Client: The target is a putative addiction module antidote protein from Pseudomonadota: MKTCAKHDDWLMCQLADVEFAAEYLNAASEDEDPASYLAALRKVVEARGGMAFVAEKTNLSRETLYRTLSSRGNPTIRTLNAVLKATGLRFGVSANAS

The starting minibinder is: SNEKEFKKLIRLIAKLKVIIDKPLEKQKEKNGGDNEKIDKAFEEILEELIELADIVEELKKNDKKNPKEKIKYLFTKLKGLGRRLIELIKQ

Co-folded model of the target and the binder:
């Protein structure tokens, strides 16, 4: 939190703010490629505790968490909910603007 | 009133960051030599995005004056940045 490097860690500093993390993930969910969402989620996990912390909070091994959130991963809804909760977030849906 | 406008600014910043991250990740996978001008253009957009985001955070902290004019300016700058980003991606 207090150790954000100036130009390399800007995103990590922003994602420490839970409101920014939510908007970042919501924007990533608009992409048709699910790997984009998983990449954004990995960054949120890194910014909001790291893999070890989130694995502990979700009762997953670090190895399982890493593999599940990788670009080729296919996490279950249960796993996604647990990871989001561990990072201070939850699922939500919104209607598309018509 | 001001909190709603700040939330909209943050939402736009987050959206632009997601949009620019995809081509930046792809350029790391490609040979960099042939796309040097495009890589520099993405980096310039990212730098401006970061600068605008820092201004939003400073304005949010400094809640003593009427910020409406500056909020409007920031929306204009961010929307312009978004158009530049979309045009660059289409190349």
């Amino acid at each position: 939190m207090k150790t954000c490097a100036k130009h390399d860690d800007w995103l990590m500093c922003q994602l420490a703010d839970v409101e920014f993390a939510a908007e970042y993930l919501n924007a990533a969910s608009e992409d048709e490629d699910p790997a984009s969402y998983l990449a954004a989620l990995r960054k949120v996990v890194e910014a909001r505790g790291g893999m070890a912390f989130v694995a502990e909070k979700t009762n997953l091994s670090r190895e399982t968490l890493y593999r599940t959130l990788s670009s080729r991963g296919n996490p279950t809804i249960r796993t996604l909910n647990a990871v989001l909760k561990a990072t201070g977030l939850r699922f939500g849906v919104s209607a598309n603007a018509s | 009133s001001n909190e709603k406008e700040f939330k909209k600014l943050i939402r736009l910043i987050a959206k632009l960051k997601v949009i620019i991250d995809k081509p930046l990740e792809k350029q790391k996978e490609k040979n960099g030599g042939d796309n040097e001008k495009i890589d520099k253009a993405f980096e310039e957009i990212l730098e401006e995005l970061i600068e605008l985001a820092d201004i939003v955070e400073e304005l949010k902290k400094n809640d003593k004056k009427n910020p409406k004019e500056k909020i409007k300016y920031l929306f204009t700058k961010l929307k312009g940045l978004g158009r530049r980003l979309i045009e660059l991606i289409k190349q």

Where do they meet?

Consultant: The target's site is mostly helical, with aromatic Trp10, Phe20 and Tyr24, small Ala27 and Ala28, and charged Glu23, Glu30, Asp31 and Lys43. The binder's first helix makes most of the contacts, while its second reaches target Trp10. All structures and binding effects here are computational predictions, not measurements.

Client: True or false: in the first trial, Arg11→Ala/Ile13→Lys would favor binding.

Consultant: False; it is predicted to disfavor binding strongly. Binder Arg11 forms a salt bridge with target Glu23, and Ile13 rests against target Phe20. The mutant has no reliable placement, plausibly because it removes a charge pair and puts a charge beside an aromatic ring.

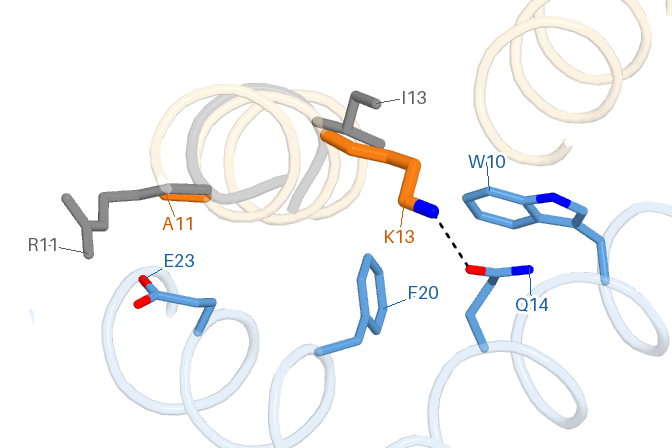
Arg11→Ala/Ile13→Lys near target Phe20 and Glu23, with old side chains gray, new ones orange and target residues blue. Throughout, dashed lines are the polar contacts of just the one model drawn; the text counts only contacts that most of the models share.

Client: Does Val18→Phe/Asp21→Thr/Asp54→Ala do anything to binding?

Consultant: Yes, it greatly weakens predicted binding. Binder position 18 keeps target Tyr24 and Ala28 but loses Ala27. Thr21 only grazes target Tyr24, giving up aspartate's hydrogen bond there and its salt bridge to target Lys43. Binder Lys17 also leaves Tyr24, and position 54 loses a faint touch on target Trp10. No single mutation can be blamed.

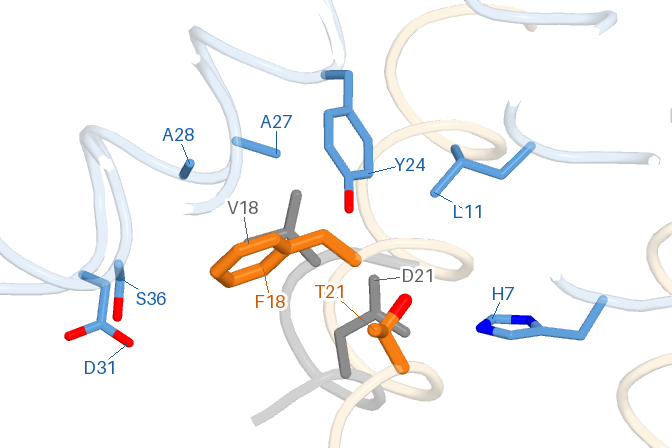
Val18→Phe/Asp21→Thr near target Tyr24, Ala27 and Ala28.

Client: Characterise the outcome of Lys17→Ile/Asp21→Ser.

Consultant: Essentially unchanged binding is predicted. Binder Ile17 retains target Trp10 and Tyr24 but not Leu11, and Ser21 has no lasting contact. Both salt bridges to target Lys43 vanish, perhaps offset by a new one between binder Lys28 and target Asp8.

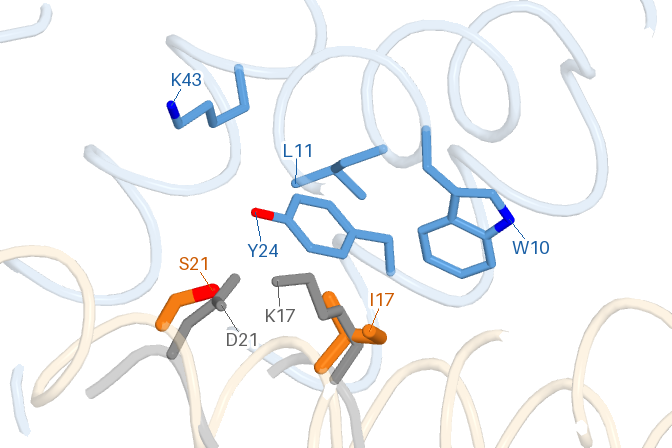
Lys17→Ile/Asp21→Ser near target Trp10, Leu11, Tyr24 and Lys43.

Client: If the binder carried Leu16→Ile/Lys17→Ala, would binding get stronger?

Consultant: Yes, it is expected to, and this becomes the parent sequence. Binder position 16 stays off the interface, while Ala17 keeps only target Tyr24. Binder Asp21 loses its hydrogen bond, but Leu24 gains target His7 and Leu49 gains target Trp10. Removing a long, charged side chain may let the helices settle closer.

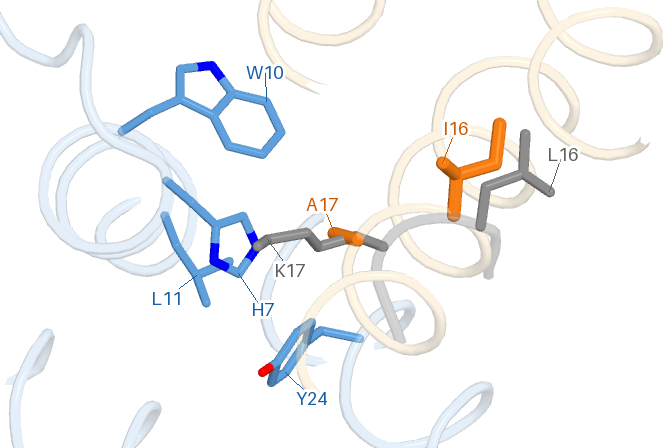
Leu16→Ile/Lys17→Ala near target His7, Trp10, Leu11 and Tyr24.

Client: True or false: Lys15→Phe/Glu36→Asp would improve on that parent sequence.

Consultant: False; modelled binding is about the same. Binder position 15 trades a salt bridge with target Glu30 for packing on target Ala27, apparently an even exchange. Position 36 is away from the target.

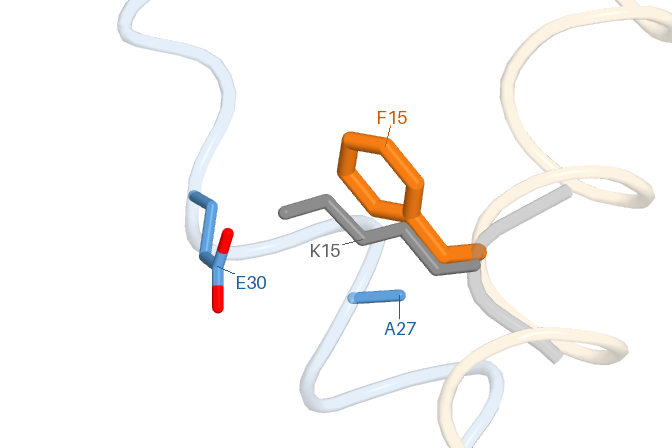
Lys15→Phe near target Ala27 and Glu30.

Client: Does Leu24→Lys/Leu49→Tyr affect binding at all?

Consultant: Yes, the prediction is much weaker. Binder position 24 abandons target His7 for Cys4 and a salt bridge with Asp8. Tyr49 still meets target Trp10, but the binder shifts, and its Asp21 loses target Lys43. New polar contacts seem a poor substitute for the leucines' fit.

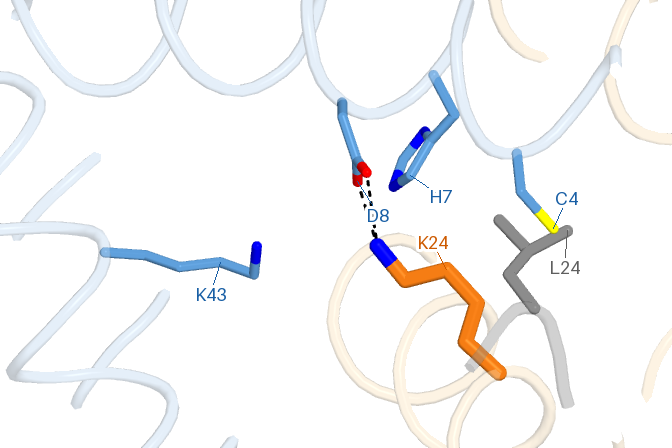
Leu24→Lys near target Cys4, His7 and Asp8.

Client: How would you characterise Arg11→Lys/Val18→Phe?

Consultant: Improved binding is predicted, making this the parent sequence. Binder Lys11 still lies against target Glu23, without the salt bridge. Phe18 keeps valine's contacts with target Tyr24, Ala27 and Ala28 and adds Ser36, so the ring probably fills that surface better. Its earlier poor showing came with different partner mutations and Lys17 still present.

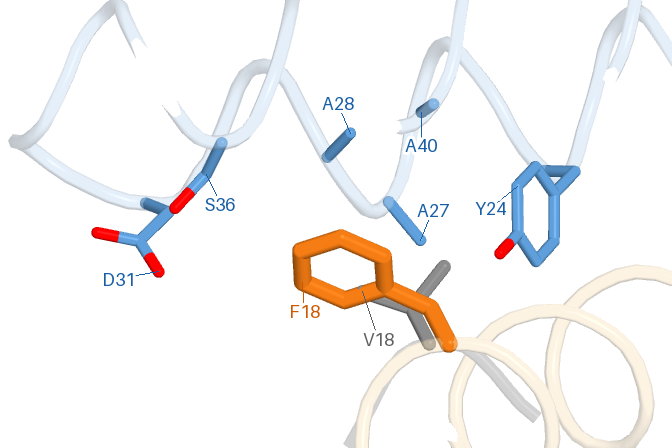
Val18→Phe near target Tyr24, Ala27, Ala28 and Ser36.

Client: Would Phe18→Asn/Lys28→Arg make binding stronger?

Consultant: No, it is expected to weaken instead, so the parent sequence stays. Binder Asn18 no longer reaches target Ser36, while Arg28 preserves the salt bridge to target Asp8. The likely cost is putting a smaller, polar amide on a largely nonpolar patch.

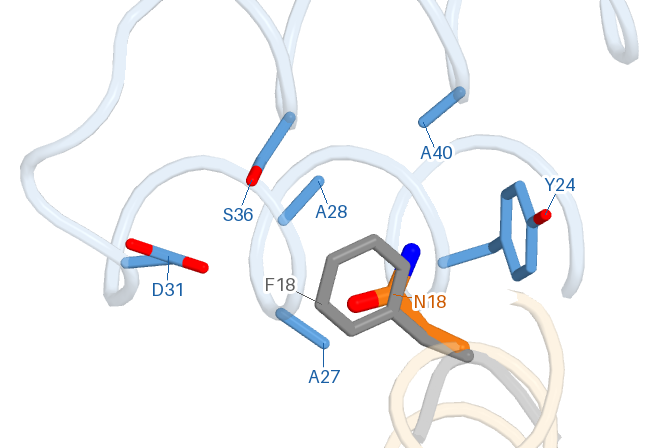
Phe18→Asn near target Tyr24, Ala27, Ala28 and Ser36.

Client: True or false: Leu46→Ser/Leu88→Val would favor binding.

Consultant: False; predicted binding hardly moves. On the binder's second helix, Ser46 keeps leucine's contact with target His7 and adds a hydrogen bond, which may just repay the lost nonpolar bulk. Position 88, on the third helix, is outside the interface.

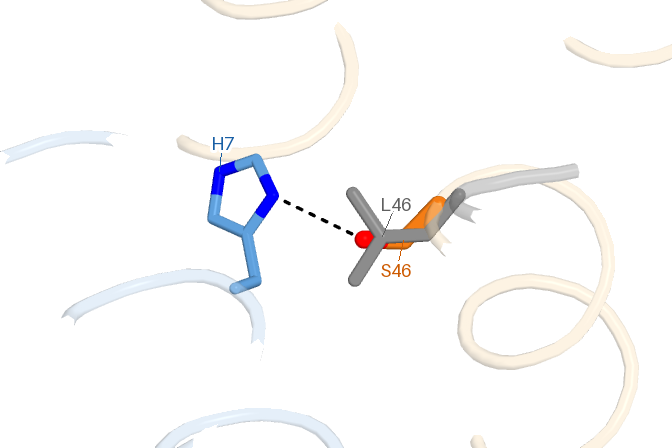
Leu46→Ser beside target His7.

Client: Does Phe42→Leu/Ala53→Ser/Asp54→Ala do anything?

Consultant: Not really, it is neutral in the predictions. Binder Ser53 sits more fully against target Trp10 than alanine does, to no evident benefit. Positions 42 and 54 have no persistent target contact before or after.

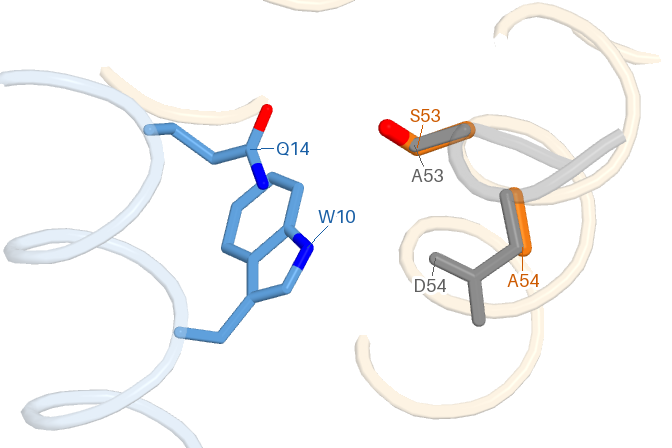
Ala53→Ser/Asp54→Ala near target Trp10 and Gln14.

Client: Characterise the effect of Ile10→Thr/Leu46→Ser/Ile86→Gln.

Consultant: Computed binding is about unchanged. Like isoleucine, binder Thr10 is branched and touches target Phe20. Ser46 again hydrogen-bonds to target His7, but binder Asp21 loses its own bond to that ring. Position 86 stays clear of the target.

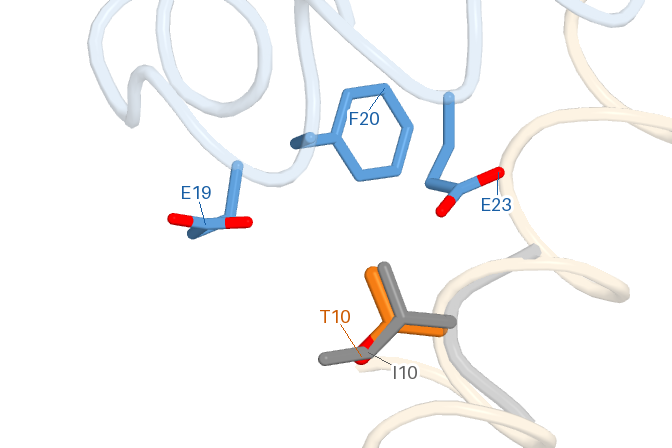
Ile10→Thr near target Glu19, Phe20 and Glu23.

Client: With Ile13→Val/Leu49→Ile, would the binder hold more tightly?

Consultant: No, it is predicted to bind far more weakly. Binder Val13 still touches target Trp10 and Phe20, with one carbon fewer, while Ile49 loses leucine's contact with Trp10. Both changes are conservative, which suggests that reach and shape matter around these rings.

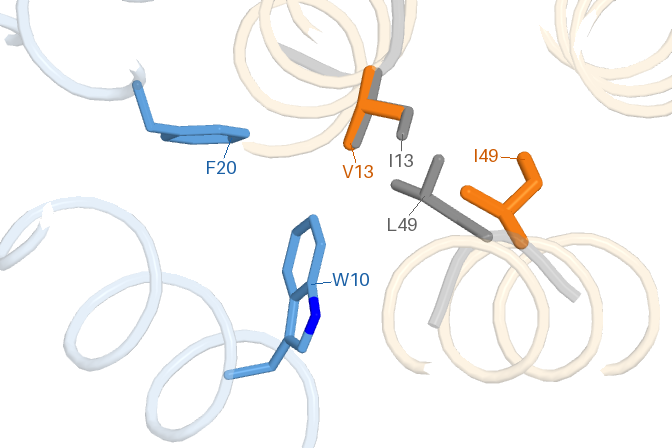
Ile13→Val/Leu49→Ile near target Trp10 and Phe20.

Client: True or false: Asp21→Thr/Pro23→Ala/Leu46→Ser would favor binding.

Consultant: True, by prediction, and all three enter the parent sequence. Binder position 21 loses its salt bridge to target Lys43, but threonine keeps the hydrogen bond to target His7, adds one to Tyr24 and nestles against Leu11 and Lys43. Ser46 also bonds to His7, and binder Ile20 now touches it. Ala23 contacts nothing on the target, though replacing proline may steady the helix.

Earlier trials with Ser46 are neutral, which points toward the other mutations or the combination. Thr21 also features in a much weaker design, so its surroundings probably matter.

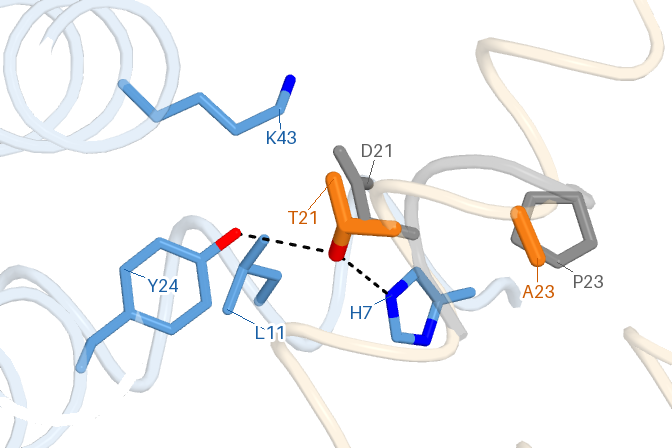
Asp21→Thr/Pro23→Ala near target His7, Leu11, Tyr24 and Lys43.

Client: Does Ala14→Trp/Phe18→Tyr change binding at all?

Consultant: Yes, it sharply weakens modelled binding. Binder Trp14 touches target Phe20 and Glu23, as alanine does, and Tyr18 gains a hydrogen bond to target Asp31 but loses Ser36. Binder Ile13, Lys15 and Thr21 each lose an interaction, as though added bulk wedges the helix away.

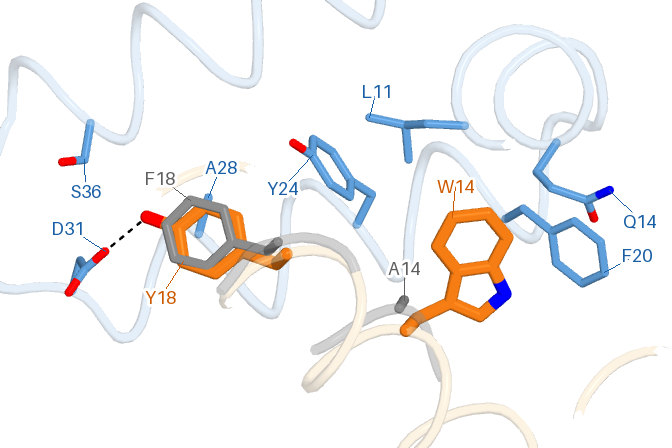
Ala14→Trp/Phe18→Tyr near target Phe20, Tyr24, Asp31 and Ser36.

Client: What is the binding outcome of Gln27→Ala/Glu29→Lys?

Consultant: No appreciable change is predicted. Neither binder position engages the target before or after, which probably explains why even a charge reversal passes unnoticed.

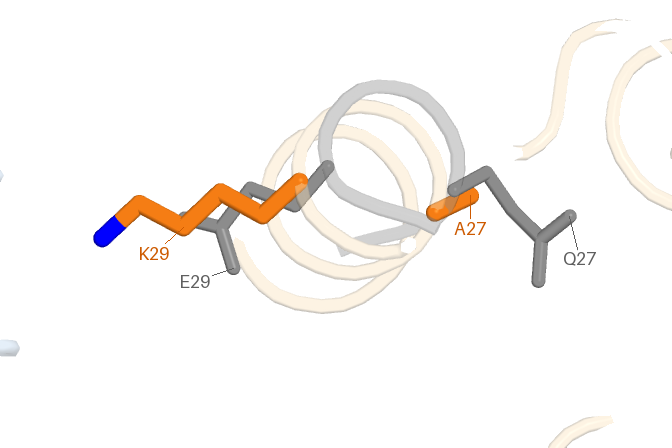
Gln27→Ala/Glu29→Lys, with no target residue close enough to be drawn.

Client: If the binder carried Ile50→Lys/Ile55→Met, would binding strengthen?

Consultant: No, it is expected to stay about the same. Binder Lys50 still lies on target Trp10, presumably through its hydrocarbon stem, and position 55 makes no target contact. Binder Ile13 loses Trp10, while Glu43 picks up target His7.

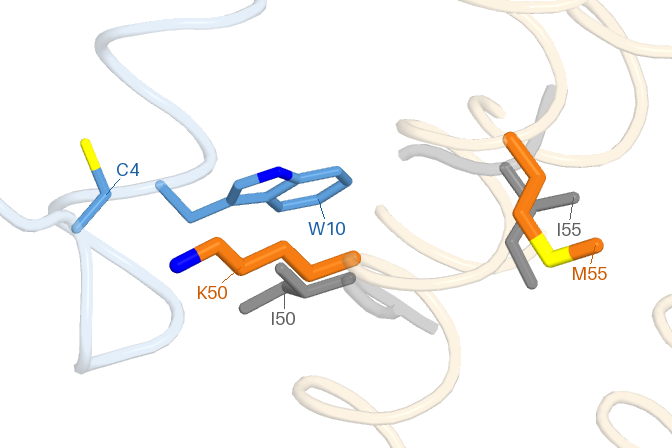
Ile50→Lys/Ile55→Met near target Cys4 and Trp10.

Client: True or false: Ala14→Thr/Phe18→Lys would favor binding.

Consultant: False; the predictions disfavor it heavily. Binder Ala14 fits against target Phe20 and Glu23, and Phe18 spans target Tyr24 to Ser36, whereas the mutant finds no dependable binding position. Branching at a tight spot, charge on a nonpolar patch, or both could be responsible.

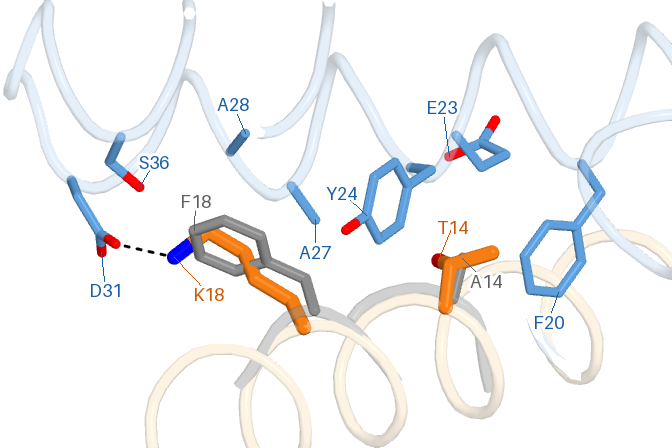
Ala14→Thr/Phe18→Lys near target Phe20, Glu23, Tyr24 and Ala28.

Client: Which design is best overall?

Consultant: The one combining Arg11→Lys/Leu16→Ile/Lys17→Ala/Val18→Phe/Asp21→Thr/Pro23→Ala/Leu46→Ser. It is predicted to bind far better than the start, with a confidently modelled interface.

Its sequence is: SNEKEFKKLIKLIAKIAFIITKALEKQKEKNGGDNEKIDKAFEEISEELIELADIVEELKKNDKKNPKEKIKYLFTKLKGLGRRLIELIKQ

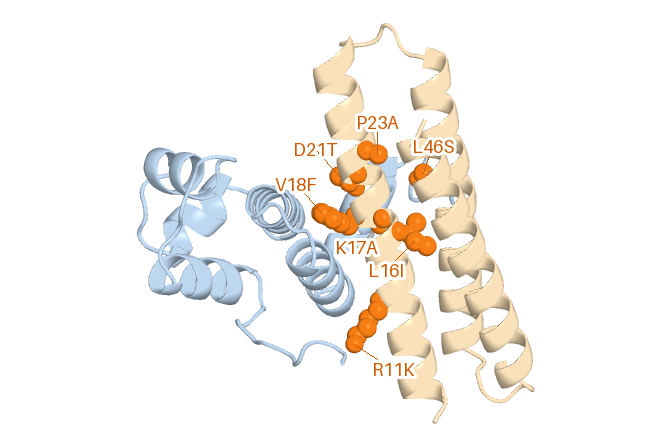
The final complex, with the target pale blue, the binder pale orange and side chains that differ from the start as orange spheres.

Client: So what does this target want from a binder?

Consultant: The predictions favor a close-fitting, largely nonpolar first helix: Ile13 against target Trp10 and Phe20, small alanines at 14 and 17, and Phe18 across target Tyr24, Ala27, Ala28 and Ser36. Binder Leu49 supports target Trp10 from the second helix. Around target His7, they favor binder Leu24 for packing and Thr21 for hydrogen bonding, with Ser46 tolerated. Binder Lys15, Lys22 and Glu25 pair with target Glu30, Asp31 and Lys43, though individual salt bridges appear exchangeable.

The predictions argue against charge at binder positions 13, 18 or 24, larger residues at 14, polar replacements for Phe18, and reshaping Ile13 and Leu49 together. Since the mutations always come in groups, each of these preferences is an inference.